# Mutating a nanobody against a TonB C-terminal domain

The surface covered by this nanobody lay on a TonB C-terminal domain-containing protein from unclassified Acidobacteriota. It comprised a short helical stretch and neighboring loops, with hydrophobic side chains flanked by polar and charged ones. All structures and effects on binding described here were computed predictions, and none was measured.

Target sequence: MGGVVGGLPQAPPPPARVVRIGGQLVAPRKVRDVQPVYPDLAVQSRVSAVVILEARVDTRGHVKTVTVLKGHPLFDDAALAAVKQWRYQPLLLNGEPTEFILTVTVLFNLQNR

Starting nanobody: QVQLVESGGGLVQAGGSLRLSCAASGITLSLYQNGWYRQAPGKERELVAGIPNSRGGTYYADSVKGRFTISRDNAKNTVYLQMNSLKPEDTAVYYCAAHERRPGGRSYWGQGTQVTVSS

A model of the two together, with the target as the first chain:
């Protein structure tokens, strides 16, 4: 019958840190901005909308995950596809690269047609 | 080769119902954005209802909300438009379309089916 062999347990790693942008914490600059493609269905219907999303950005400034907070059936896929390609400067807290969450807005309007 | 074939159009009294079908071959409709469009004489073609290829949502033009329902049967590779409470202003040629999800992607269109709503 085997028992626990070895010394004391190691200290647990610090919890992964993800901070939410807001208040005193300002989002880093976006360094790669990919424009969404206006969907063919929306062009034909002459519909405009604003899609609000939440993005989680990793320690290297890459967008890891994106979720739609307030969407529109015609535009959500286009907004997701664009935001997933965005890049930010890394967020440094006390010199340490840190993941962050921010709310982003993607505007679809026909003025630019 | 890709083919979209509409059926189910015809003449109907105001207040009546019709169900349009669009059977696809050569593509899998669920991988595309699906739409029903209509064009009345002298008017621009307009999107009536759509299924974006993600999240399961549907879109309806204001003029048909609550009266029309778009649906898709993936096993039959067919998209439908159920049209209830029809009005004379719904008279048009109805077209089914499938749009690729990528920028500059290809669109496929059916030949159209006439819907005429009499008073």
């Amino acid at each position: 019958m085997g028992g626990v062999v070895g010394g004391l347990p190691q200290a647990p790693p610090p919890p992964a840190r993800v901070v939410r942008i807001g208040g005193q914490l300002v989002a880093p600059r976006k360094v790669r901005d990919v424009q969404p493609v206006y969907p063919d269905l929306a062009v034909q219907s002459r519909v405009s909308a604003v899609v609000i999303l939440e993005a989680r950005v990793d320690t290297r400034g890459h967008v890891k995950t994106v979720t739609v907070l307030k969407g529109h059936p015609l535009f959500d896929d286009a907004a997701l596809a664009a935001v997933k390609q965005w890049r930010y400067q890394p967020l440094l807290l006390n010199g340490e690269p840190t993941e962050f969450i921010l709310t982003v807005t993607v505007l679809f309007n026909l003025q630019n047609r | 080769q890709v083919q979209l074939v509409e059926s189910g159009g015809g003449l109907v009294q105001a207040g009546g119902s019709l169900r349009l079908s669009c059977a696809a071959s050569g593509i899998t409709l669920s991988l595309y954005q699906n739409g029903w469009y209509r064009q009345a004489p002298g008017k621009e073609r307009e999107l009536v209802a759509g299924i974006p290829n993600s999240r399961g949502g549907t879109y309806y033009a204001d003029s048909v909300k609550g009266r029309f329902t778009i649906s898709r049967d993936n096993a039959k590779n067919t998209v439908y438009l159920q049209m209830n409470s029809l009005k004379p202003e719904d008279t048009a040629v109805y077209y089914c379309a499938a749009h690729e999800r990528r920028p500059g992607g290809r669109s496929y269109w059916g030949q159209g089916t006439q819907v005429t709503v009499s008073s």

Residues are numbered sequentially along each chain, not by an antibody scheme. In the starting model, the binder's Q33 (CDR1), Y37 and L47 (framework) and H99 (CDR3) gathered around the target's helical L41. From CDR2, P52 and Y59 covered the loop containing target L74, while P103 of CDR3 rested on target V37. Salt bridges joined binder E44 to target R46 and binder R55 to target D76. Each step was made on the running best, initially this design, and compared with it.

## Step 1: Y59E

Binding was examined for Y59E, and the prediction was a loss relative to the running best. The CDR2 tyrosine had lain against target S45, V47, H72 and L74, whereas the glutamate variant could not be placed reliably. A charged carboxylate was probably a poor substitute for a ring on this partly hydrophobic patch. Y59 was retained.

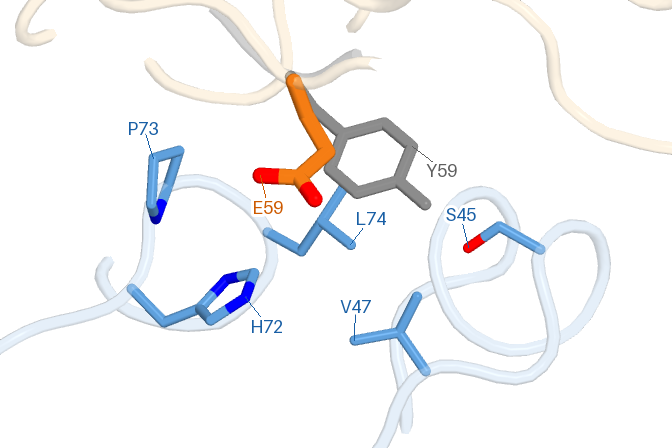
Y59E beside target S45, V47, H72, P73 and L74, with the old side chain gray, the new one orange and target residues blue. Here and below, any dashes link polar atoms that lie close in one sampled model; the description keeps to bonds found in a majority of the models.

## Step 2: S54T

Predicted binding after S54T was about the same. The CDR2 serine had only grazed target D77, and threonine preserved its hydroxyl while adding a methyl group. The variant's position on the target was uncertain, so its contacts could not be compared. Serine stayed.

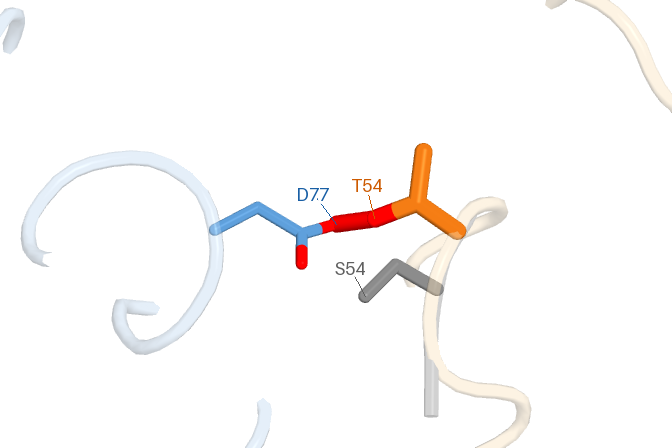
S54T next to target D77.

## Step 3: R55W/Y59T

The computed outcome for R55W/Y59T was a loss against the running best. Tryptophan could not reproduce the salt bridge from CDR2 to target D76, and threonine offered much less surface than tyrosine to target V47 and L74. No dependable arrangement of the complex emerged. Either mutation could have been responsible, and both were dropped.

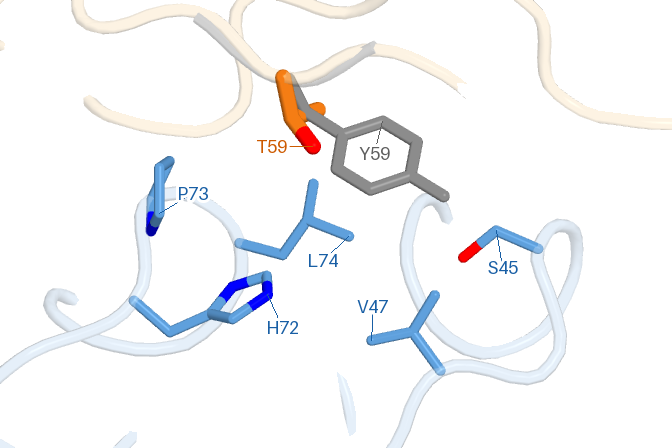
Y59T, laid onto the earlier design's pose, with target S45, V47, H72, P73 and L74.

## Step 4: Y59W

Y59W amounted to a predicted improvement. Like tyrosine, tryptophan packed against target S45, V47 and L74, although the contact with H72 disappeared. The broader indole ring may have covered the hydrophobic side chains more effectively, which would also fit the poorer result with glutamate. The W59 design became the running best.

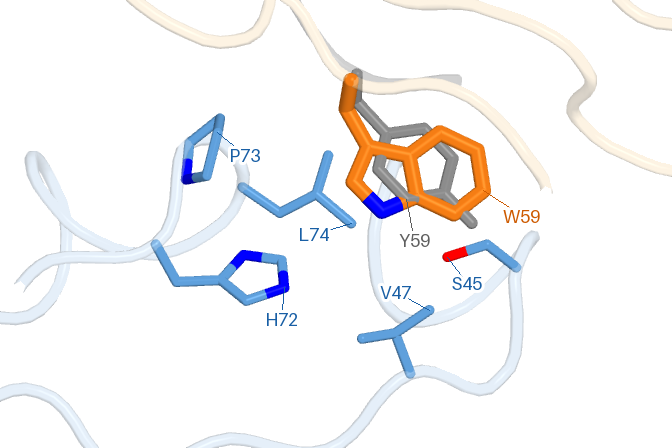
Y59W against target S45, V47, H72, P73 and L74.

## Step 5: P52V/P103V

For P52V/P103V, the modelled verdict was unfavorable. P52 in CDR2 had rested on target P73 and L74, and P103 in CDR3 on target V37; the variant had no well-defined binding position. Valine is hydrophobic too, but it is branched and lacks proline's backbone constraint, so either loop might have fitted less well. Both prolines were kept.

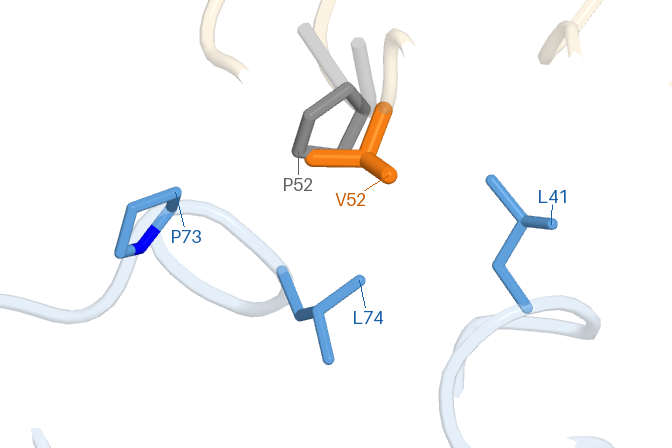
P52V near target L41, P73 and L74.

## Step 6: P52A/W59F

The model suggested that P52A/W59F left binding roughly intact. Alanine kept proline's contact with target L74 but lost P73. Phenylalanine still covered target V47 and L74, touching H72 instead of S45. A small residue at 52 and another aromatic at 59 thus seemed acceptable together, although opposing effects could have cancelled. The running best did not change.

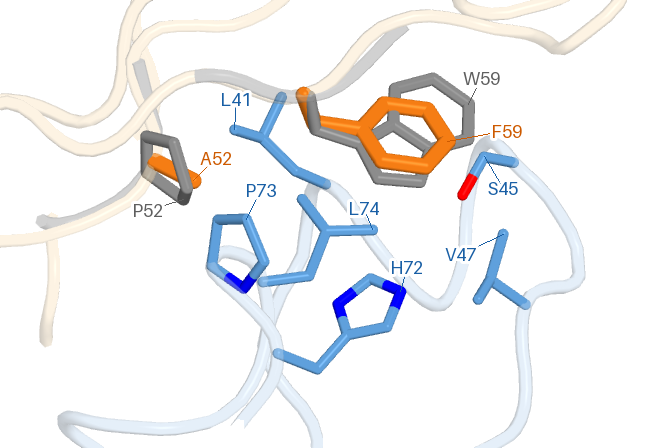
W59F and P52A among target L41, S45, V47, H72, P73 and L74.

## Step 7: R55E

When R55E was assessed, the result was a predicted loss. Arginine had paired with target D76, and the glutamate variant could not be positioned with confidence. Reversing the charge near target D76 and D77 plausibly turned attraction into repulsion. R55 remained.

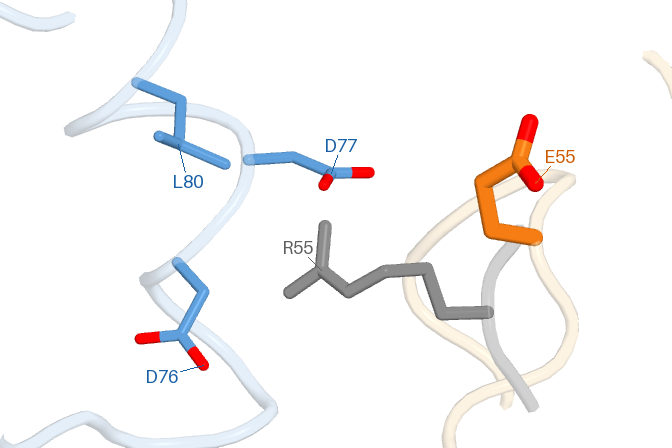
R55E near target D76, D77 and L80.

## Step 8: H99F

Binding after H99F was predicted to be stronger. Both histidine and phenylalanine at this CDR3 position lay against target D40 and L41, but the nonpolar ring probably suited the leucine better.

Other binder residues adjusted as well. Y37 exchanged its packing on target L41 for a hydrogen bond to that residue's backbone, P52 gained contact with the same leucine, and L47 lost contact with target S45. H99F joined Y59W in the running best.

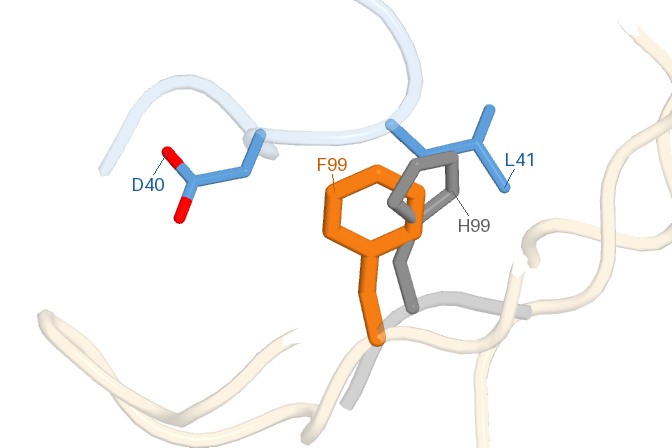
H99F against target D40 and L41.

## Step 9: P52W/T58M

The computed outcome for P52W/T58M was a large loss, and the model found no convincing placement. P52 had been nestled against target L41, P73 and L74, whereas T58, also in CDR2, only brushed target P73. Crowding by tryptophan was a plausible cause, but methionine's share could not be separated. Neither mutation was adopted.

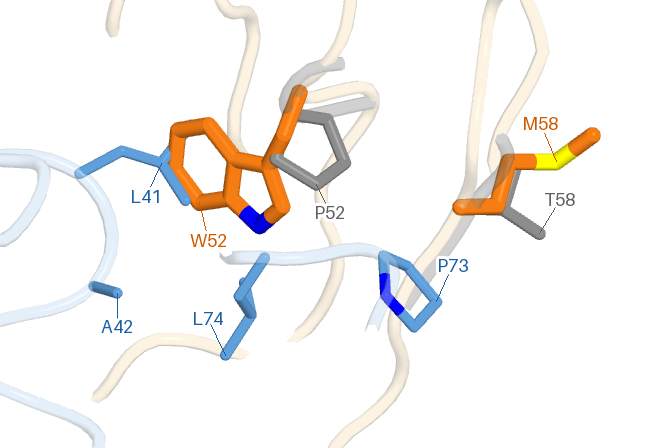
P52W and T58M, laid onto the earlier design's pose, with target L41, A42, P73 and L74.

## Step 10: S54T

S54T, now made on the design carrying W59 and F99, was a neutral change in the prediction. By this stage the serine formed hydrogen bonds to target D77 through both its backbone and its side chain. Threonine preserved these and added packing against the aspartate without evident benefit, suggesting that the shared hydroxyl mattered more than the methyl. S54 stayed.

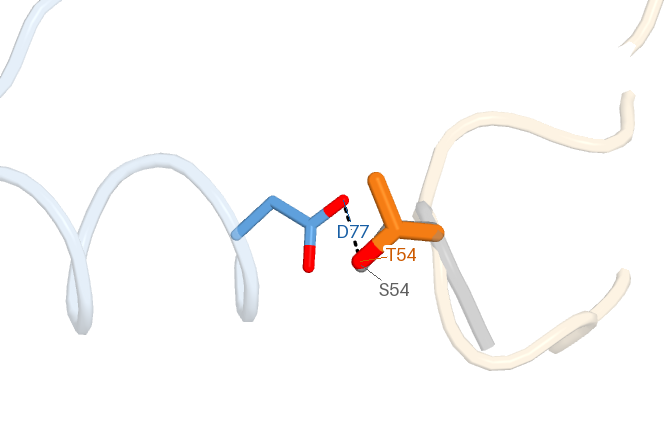
S54T alongside target D77.

## Step 11: P52E

The modelled verdict on P52E was strongly unfavorable. Proline had fitted against target L41, P73 and L74, but no trustworthy complex was obtained with glutamate. A longer, charged side chain was probably hard to accommodate among these nonpolar neighbors, with the acidic target D77 also nearby. Proline was retained.

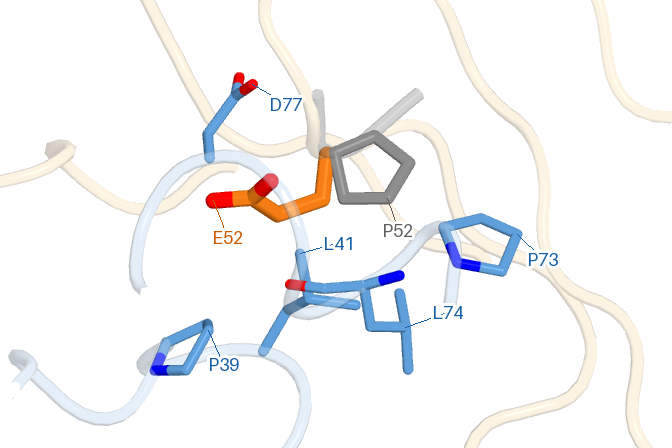
P52E amid target P39, L41, P73, L74 and D77.

## Step 12: Q33N/R55K

According to the model, Q33N/R55K greatly strengthened the interface. Glutamine in CDR1 had packed against target L41, which the shorter asparagine only skimmed. R55 no longer had a persistent target contact by this stage, and lysine made none either.

The new contacts appeared in the framework. Binder R45 packed against target Q44, while binder L47 formed a backbone-to-backbone hydrogen bond with that glutamine and regained target S45. A shorter residue at 33 may have let the framework settle closer, but neither mutation was tested alone, and their own contacts did not explain the gain. Both were carried forward.

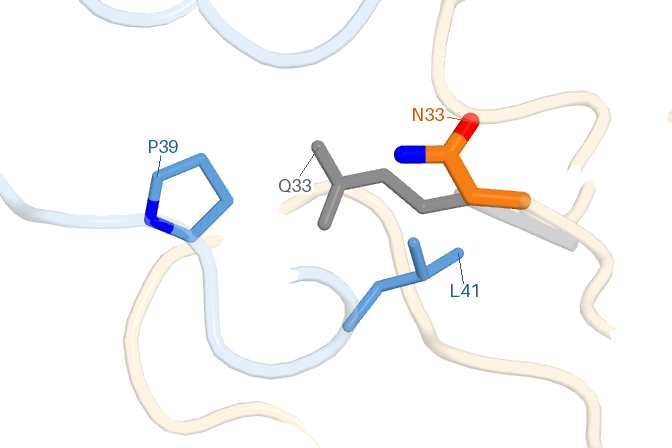
Q33N beside target P39 and L41.

## Step 13: N53I/P103L

Evaluation of N53I/P103L predicted a large loss and left the binder's placement unresolved. N53 in CDR2 had hydrogen-bonded to the backbone of target P73, which an isoleucine side chain cannot do. Leucine replaced the proline on target V37 and may have altered the shape of CDR3. The two effects could not be distinguished, and both mutations were discarded.

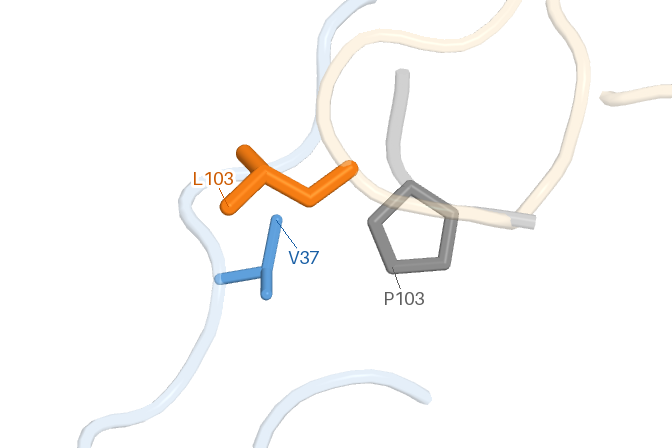
P103L next to target V37.

## Step 14: N33D

Predicted binding after N33D was weaker. Aspartate packed against target L41, which asparagine had scarcely reached, so more contact did not bring a better outcome. Because the two residues are nearly the same size, the likely cost was a negative charge beside a hydrophobic side chain. N33 was kept.

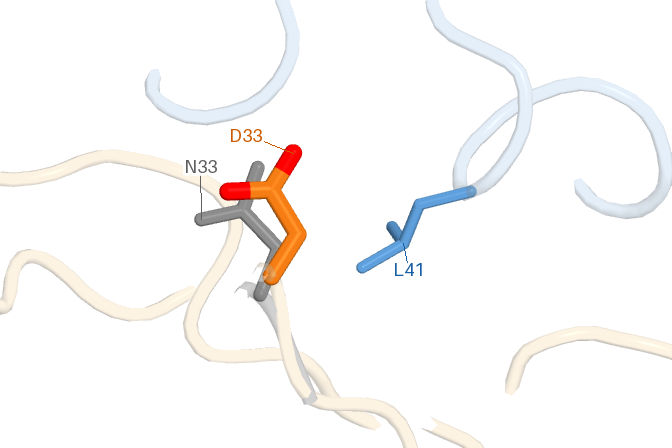
N33D beside target L41.

## Step 15: P52L

The modelled outcome for P52L was a large loss. Leucine still met target L41 and L74 but lost proline's contact with P73, and the neighboring binder N53 lost its hydrogen bond to the P73 backbone. Hydrophobic character was therefore not enough. The larger side chain probably displaced this part of CDR2, consistent with the earlier tolerance of alanine. P52 remained.

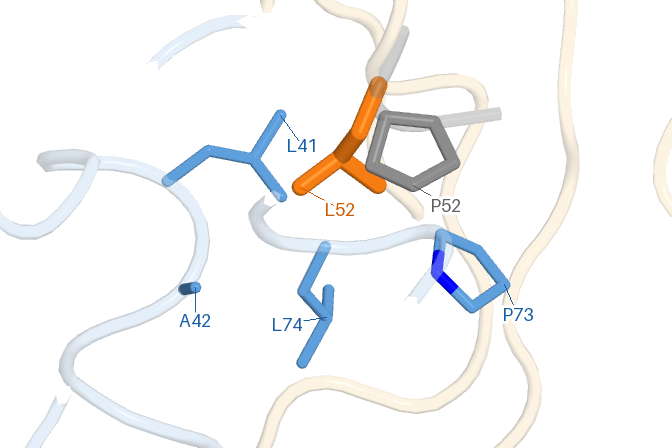
P52L among target L41, A42, P73 and L74.

## Step 16: P52F/S54K

P52F/S54K was a major predicted setback, with no reliable model of the bound state. Phenylalanine put a bulky ring where proline had met target L41, P73 and L74. Lysine could in principle pair with target D77, but it removed the hydroxyl that had bonded there. Crowding at 52 would fit the earlier steps, although lysine might also have contributed. Neither mutation was kept.

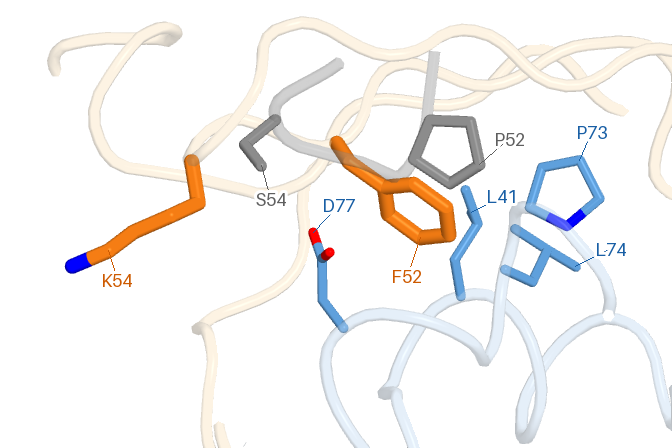
P52F and S54K with target L41, P73, L74 and D77.

## The final design

The best design overall came from step 12 and carried Q33N/R55K/Y59W/H99F. It was predicted to bind far better than the starting nanobody, although confidence in its modelled interface was only moderate.

Final nanobody: QVQLVESGGGLVQAGGSLRLSCAASGITLSLYNNGWYRQAPGKERELVAGIPNSKGGTWYADSVKGRFTISRDNAKNTVYLQMNSLKPEDTAVYYCAAFERRPGGRSYWGQGTQVTVSS

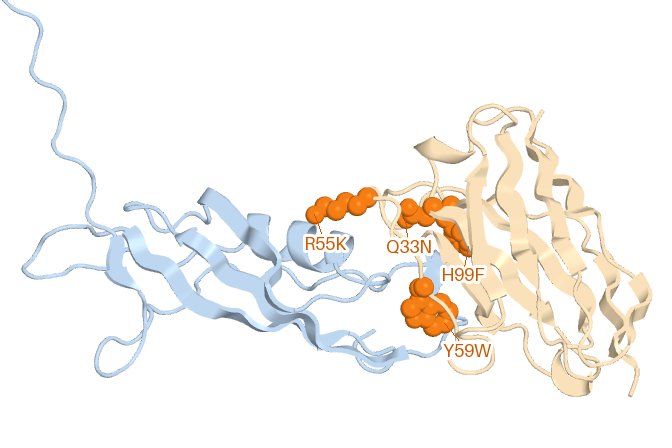
The whole final complex, with the target pale blue, the binder pale orange and side chains that differ from the start shown as orange spheres.

## What this target wants from a binder

The predictions favored aromatic cover for the target's hydrophobic side chains: tryptophan at binder position 59 over target V47, P73 and L74, and phenylalanine at 99 against target L41. At 52 they favored a compact residue, with proline retained and alanine tolerated alongside W59F.

Polar contacts surrounded this core. Binder N53 bonded to the backbone of target P73, and either serine or threonine at 54 engaged target D77. In the framework, Y37 bonded to the backbone of target L41, R45 and L47 held target Q44, and E44 paired with target R46, though these framework positions were never varied. Asparagine at 33 and lysine at 55 were favored as a pair. Binder P103 covered target V37, but it was only replaced in double mutants, so the need for proline there remained uncertain.

The predictions argued against acidic residues at binder positions 33, 52, 55 and 59, and especially against side chains larger than proline at 52, even hydrophobic ones.